Engineer: The target is the GST N-terminal domain of maize protein IN2-1: GTTRLYICYFCPFAQRAWVTRNLKGLQDKMELVAIDLQDKPAWYKDKVYAQGTVPSLEHDSEVRGESLDLIRYIDSNFDGPA

The starting design is an 89-residue minibinder: SIELLIELLDIVQLVAGVKSKKEFKKNFKKMKKKLKKVEKKYPDEINIEDVDFEEFKEEFEKLFGKDKEEYMKKFNEILVKLLRKLLRR

Predicted starting complex, target first:
């Protein structure tokens, strides 16, 4: 399945998940998708994450939000250093 | 530990999204102070002494003036390097 981490370059909360992905060496397993919050595409809320916030993680056909919850999820469900 | 990573990510947020060099310098000093407290809490997992904070401060300061997207991409790269140094023994 497809694994995608949705971020905004300008959001500190999204940066937490982005840094965690990179620290664990998951660049090849977790695609980074940048969302422009100043011009947010309609498909993001409609098809990815109804809350419309970043970060969100699409994994195993589910989408999860909340930066701290995502950090814990990534740590638990993907191999790599802590 | 994941608890340490969460604390570190929260602390480095002090220098994220900062709009001026003046505010950055103030918050960078604050970040260093908080990192020293975390080292006391997790003495076996974090290593502050091998980190050249002046070098990282200079790297972050070079980002001011770049467009927003380039700024944040490079900022993330510098943060990853810093965190890797902090978490190594």
């Amino acid at each position: 399945g497809t694994t995608r981490l949705y971020i905004c370059y300008f959001c500190p909360f999204a940066q937490r998940a982005w840094v965690t992905r990179n620290l664990k060496g998951l660049q090849d397993k977790m695609e980074l998708v940048a969302i422009d919050l100043q011009d947010k595409p309609a498909w993001y809320k409609d098809k990815v994450y109804a809350q419309g916030t970043v970060p969100s993680l699409e994994h195993d056909s589910e989408v999860r939000g909340e930066s701290l919850d995502l950090i814990r999820y990534i740590d638990s469900n993907f191999d790599g250093p802590a | 530990s994941i608890e340490l990573l969460i604390e570190l990510l929260d602390i480095v947020q002090l220098v994220a999204g900062v709009k001026s060099k003046k505010e950055f310098k103030k918050n960078f000093k604050k970040m260093k102070k908080k990192l020293k407290k975390v080292e006391k809490k997790y003495p076996d997992e974090i290593n502050i002494e091998d980190v050249d904070f002046e070098e990282f401060k200079e790297e972050f300061e070079k980002l001011f003036g770049k467009d927003k997207e380039e700024y944040m991409k490079k900022f993330n790269e510098i943060l990853v390097k810093l965190l890797r140094k902090l978490l190594r023994r």

How does it sit?

Analyst: Structures and binding outcomes alike are computer predictions, not measurements. On binder helix 1, I2, I6 and L9 cover target R16, V19, I71, R72 and D75, while D10 forms a salt bridge with target R16. Helix 4 runs from target Y9 and F10 past W18 and V19 to N22 and L23. This is our template until a design improves on it.

Engineer: Binder Q13 touches target P12, E69 touches Y9, and R84 meets L23 and hydrogen-bonds to the N22 backbone. Is Q13R+E69G+R84T likely to reinforce the interaction?

Analyst: No, it likely undermines it. Binder R13 sits near the equally positive target R16, while G69 and T84 only graze the target. Repulsion and lost contacts may both contribute.

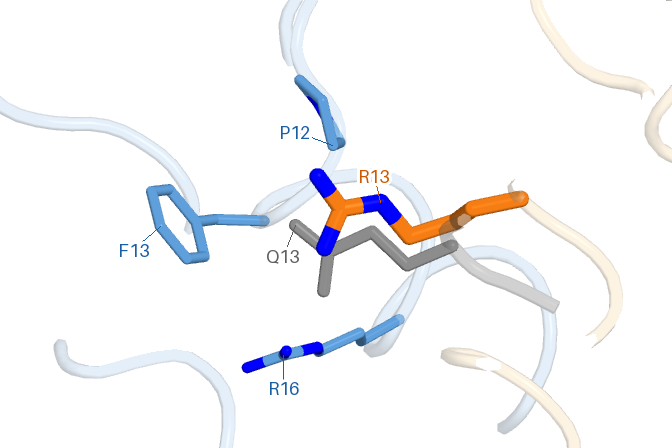
Q13R with target P12, F13 and R16, showing the old side chain in gray, the new in orange and target residues in blue. Throughout, dashed lines are the polar contacts of just the one model drawn; a bond that most other predictions lack is treated as absent in the text.

Engineer: Binder Q13 meets target P12, A16 grazes Q15, and K68 lies against F10. How does Q13F+A16P+K68A fare against the template?

Analyst: About equally in the predictions, so the template stays. Binder F13 reaches target Q15, R16 and V19, P16 makes no lasting contact, and A68 retains F10. Gains and losses may cancel.

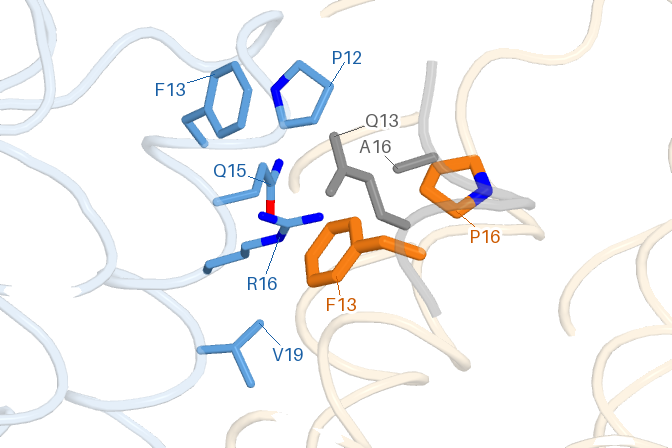
Q13F and A16P with target P12, Q15, R16 and V19.

Engineer: Binder E69 rests against target Y9. Predict the consequence of E69I.

Analyst: Probably stronger engagement, and this becomes the template. Isoleucine contacts both target Y9 and F10. A hydrophobic side chain plausibly suits these aromatic rings better than a carboxylate does.

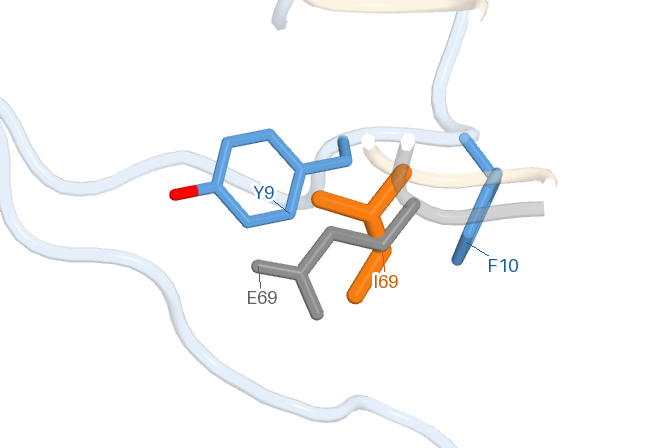
E69I with target Y9 and F10.

Engineer: Binder E7 is off the interface, Q13 now skims target P12, Q15 and R16, and L87 skims L23 and A82. Is E7D+Q13F+L87R likely to reinforce binding?

Analyst: Yes, likely so, and all three edits join the template. Binder D7 stays clear, F13 lies against target Q15, R16 and V19, and R87 meets A82 and hydrogen-bonds to its backbone. Either new contact could help, but neither is isolated.

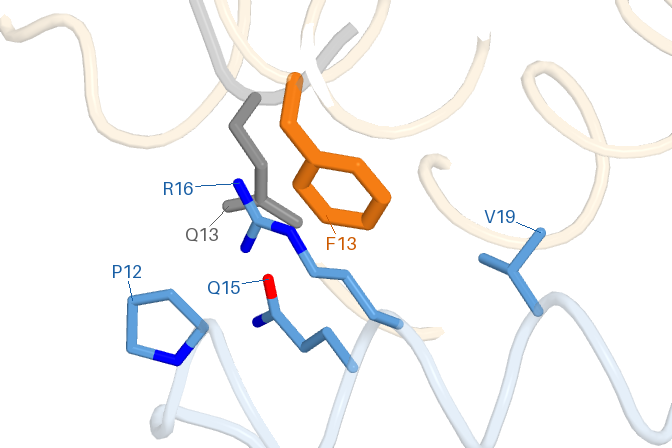
Q13F with target P12, Q15, R16 and V19.

Engineer: Binder K68 touches target F10, V80 covers V19, N22 and L23, and R87 holds A82. How does K68L+V80N+R87M fare?

Analyst: It is predicted to fare far worse. The binder cannot be placed reliably, leaving no contacts to interpret. Putting polar asparagine against a largely hydrophobic patch is one possible cause.

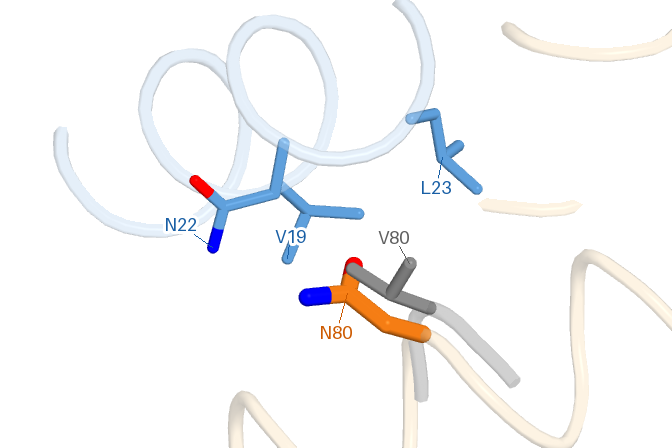
V80N with target V19, N22 and L23.

Engineer: Binder K25, on helix 2, has no lasting target contact. What do you predict for K25R?

Analyst: Probably no change in engagement, and the template stays. Arginine keeps the charge and also remains off the interface.

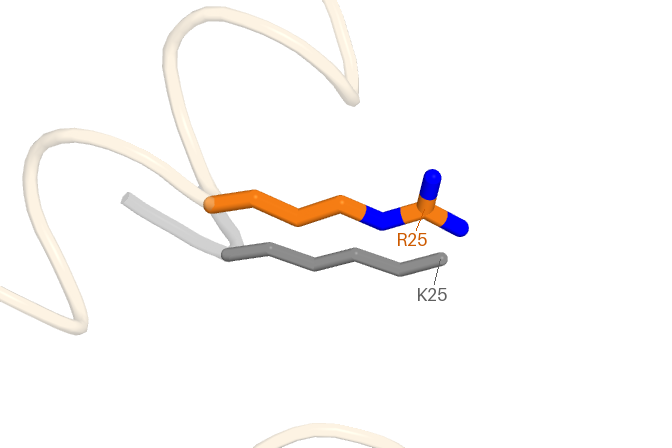
K25R, with no target residue near enough to draw.

Engineer: Binder I11, E54 and Y71, on helices 1, 3 and 4, also lack lasting target contacts. Is I11G+E54D+Y71Q likely to reinforce the interaction?

Analyst: Yes, it is likely reinforced, and this becomes the template. None of the new residues engages the target, while binder L5 eases off target L23 and L9 off V19. The contacts do not explain the gain.

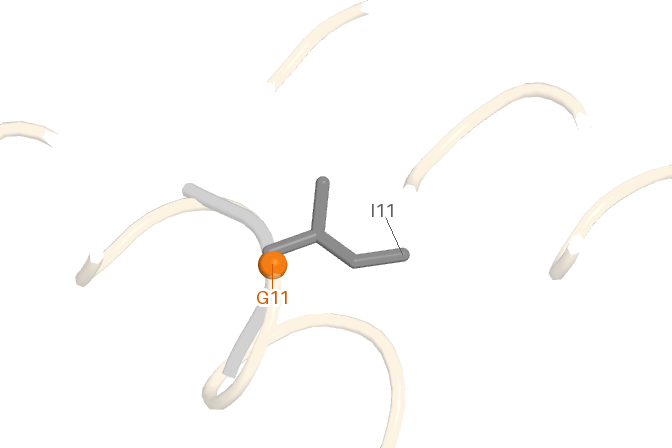
I11G, with no target residue near enough to draw.

Engineer: Binder D10 grazes target R16, F13 covers Q15, R16 and V19, and N76 touches W18 and V19 while hydrogen-bonding to N22. How does D10Y+F13T+N76E compare?

Analyst: Far worse, by prediction. Binder Y10 and T13 both meet target R16, T13 with a hydrogen bond, but E76 keeps only W18. Losing the phenylalanine's broad coverage and the bond to target N22 may outweigh the additions.

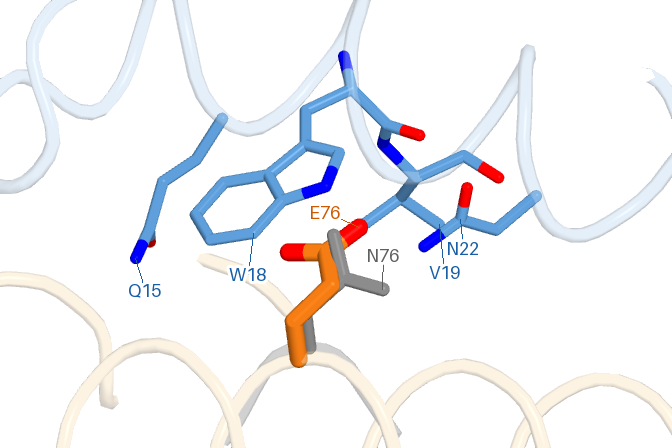
N76E with target Q15, W18, V19 and N22.

Engineer: Binder L5 only brushes target T20, L23 and I71. Predict the consequence of L5V.

Analyst: Probably much weaker engagement. Valine contacts target A82, while binder R87 loses its packing there and V80 loses target N22. A shorter, beta-branched side chain, less suited to helices, may shift how the binder sits, though the contacts hardly explain so large a drop.

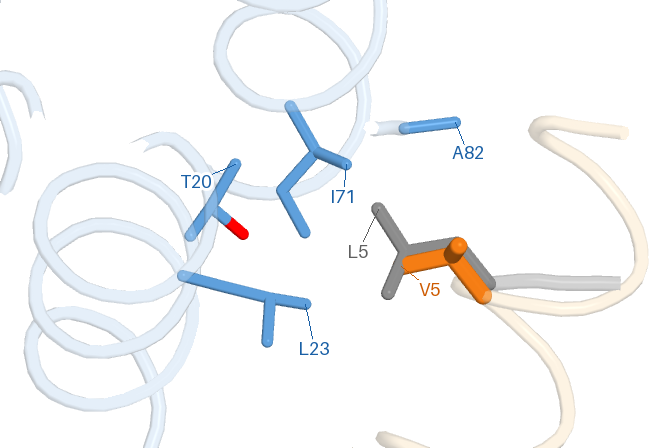
L5V with target T20, L23, I71 and A82.

Engineer: Binder I2 touches target I71, R72 and D75, M72 sits among Y9, F10 and W18, and L83 meets L23. Is I2Q+M72I+L83H likely to reinforce binding?

Analyst: No, it likely undermines it. Binder Q2 hydrogen-bonds to target R72, D75 and S76 but leaves I71, I72 loses Y9, and H83 keeps L23. The bond from binder N76 to target N22 also goes. New surface hydrogen bonds compete with water and may not repay the lost packing.

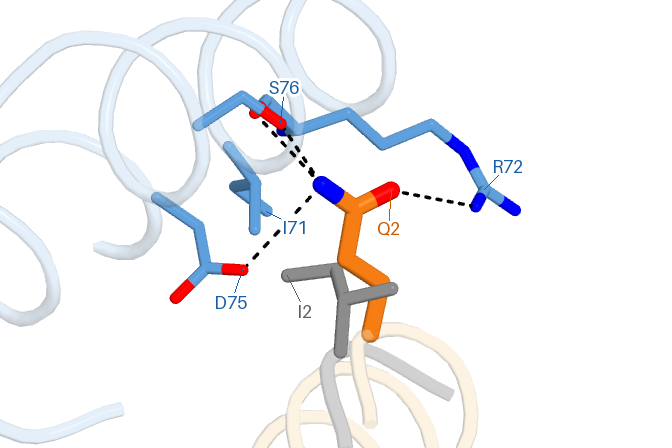
I2Q with target I71, R72, D75 and S76.

Engineer: Binder I6 lies against target L68 and R72. How does I6K fare?

Analyst: It is expected to fare worse. Lysine merely grazes target L68, and binder E3 loses its salt bridge to target R72, although D10 regains one with R16. The site probably prefers a hydrophobic group to another positive charge beside that R72.

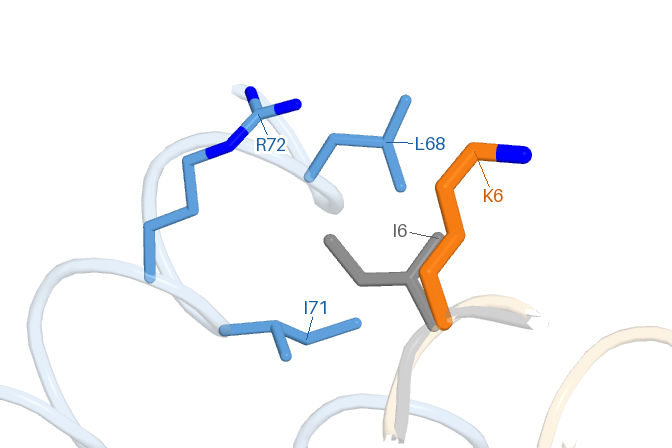
I6K with target L68, I71 and R72.

Engineer: Binder L83 rests on target L23. What do you predict for L83Y?

Analyst: Probably much weaker engagement. Tyrosine keeps target L23 and hydrogen-bonds to the A82 backbone, but binder E3 and I6 lose target R72, and L9 loses I71. The larger ring may push helix 1 out of position.

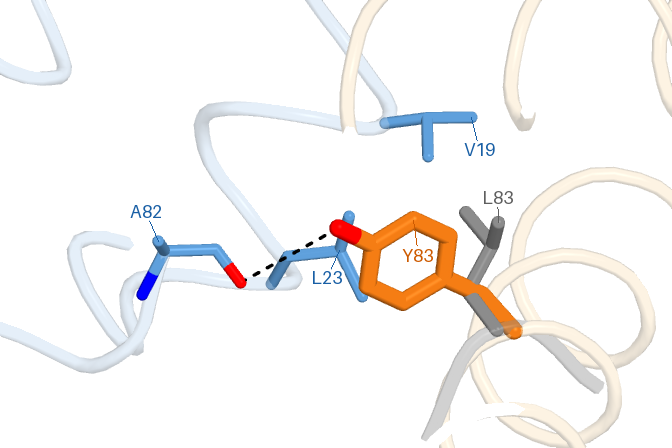
L83Y with target V19, L23 and A82.

Engineer: Binder K85, on helix 4, makes no regular target contact. Is K85R likely to reinforce the interaction?

Analyst: No, it is likely left as is, and the template stays. Arginine carries the same charge and finds no target partner either.

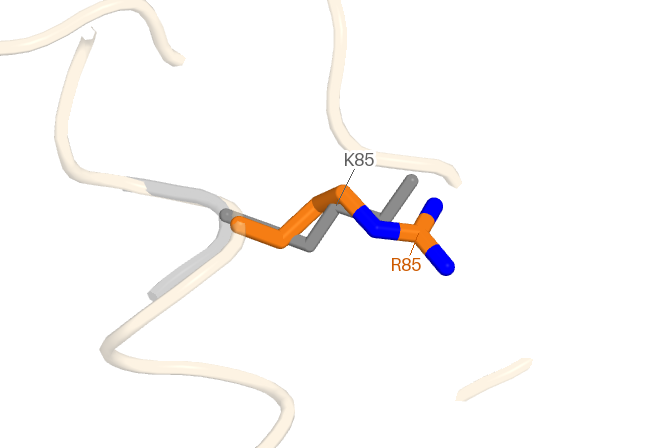
K85R, with no target residue near enough to draw.

Engineer: Binder D10 skims target R16, M72 touches Y9, F10 and W18, and L83 meets L23. How does D10E+M72A+L83K fare?

Analyst: Far worse in the predictions. Binder E10 has no lasting contact, A72 loses target F10, and K83 keeps L23 while bonding to the A82 backbone. Binder V80 and R84 both lose target N22. Thinner coverage of the aromatic patch and a charge beside target L23 are plausible causes.

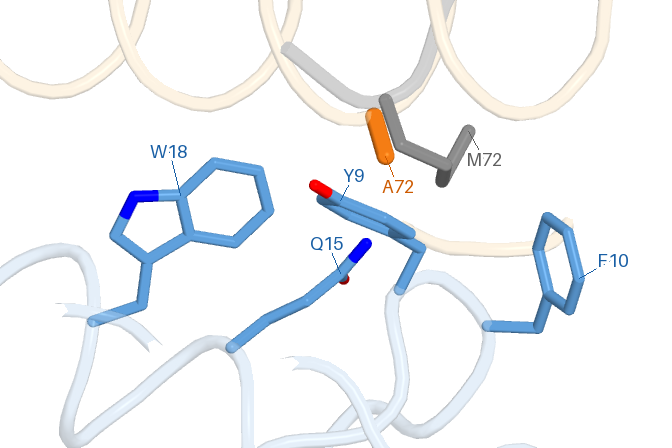
M72A with target Y9, F10, Q15 and W18.

Engineer: Binder L5 brushes target T20, L23 and I71, K68 touches F10, and L83 touches L23. Predict the consequence of L5K+K68V+L83K.

Analyst: Probably much weaker engagement, with no dependable placement of the binder. Two lysines near hydrophobic target L23 could be costly to bury, but the edits cannot be separated.

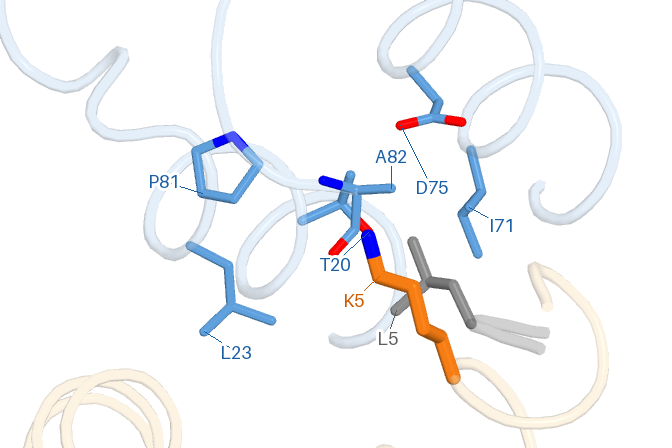
L5K with target T20, L23, I71 and A82.

Engineer: Binder N76 contacts target W18 and V19 and hydrogen-bonds to N22. Is N76L likely to reinforce binding?

Analyst: No, it likely undermines it. Leucine touches target Q15, W18 and V19, but its side chain cannot hydrogen-bond to N22, and binder L79 loses V19. That bond is also missing with glutamate here, which suggests it matters.

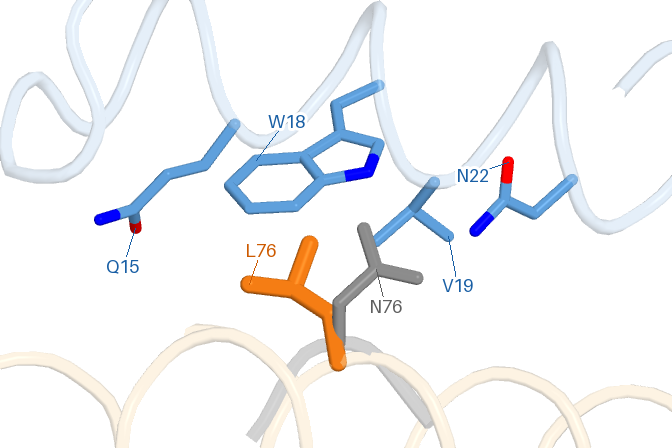
N76L with target Q15, W18, V19 and N22.

Engineer: Which design is best overall?

Analyst: The template carrying E7D+I11G+Q13F+E54D+E69I+Y71Q+L87R, which has a confidently modelled interface and is predicted to bind far better than the start: SIELLIDLLDGVFLVAGVKSKKEFKKNFKKMKKKLKKVEKKYPDEINIEDVDFDEFKEEFEKLFGKDKIEQMKKFNEILVKLLRKLRRR

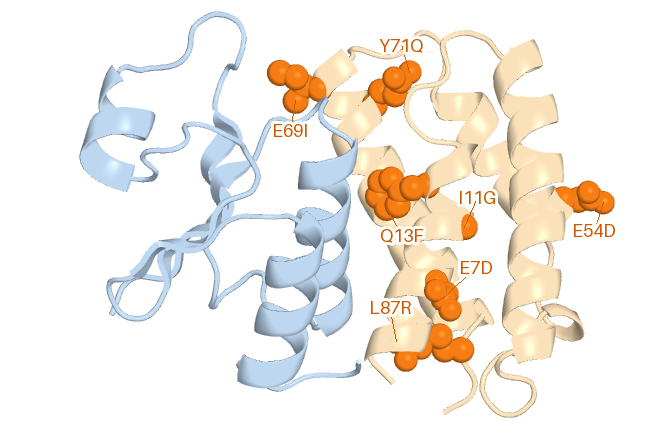
The final complex, with the target pale blue, the binder pale orange and side chains that differ from the start as orange spheres.

Engineer: What does this target want from a binder?

Analyst: The predictions favor hydrophobic side chains against target Y9, F10 and W18. Isoleucine at binder position 69 is the clearest gain, with methionine at 72 supported only by combined edits. Along target Q15 to L23, they favor asparagine at 76 for its bond to N22, leucine at 83 and, less certainly, phenylalanine at 13 and valine at 80.

On helix 1, they favor leucine at 5, despite its light contacts, and aliphatic residues at 2, 6 and 9 against target L68, I71 and R72. Binder E3, R84 and R87 add polar contacts at the edges.

They disfavor positive charge at binder positions 6 and 13, near target arginines, as well as a shorter side chain at 5 and an aromatic or charged one at 83. Extra hydrogen bonds bring no predicted benefit in designs that lose existing packing to make them.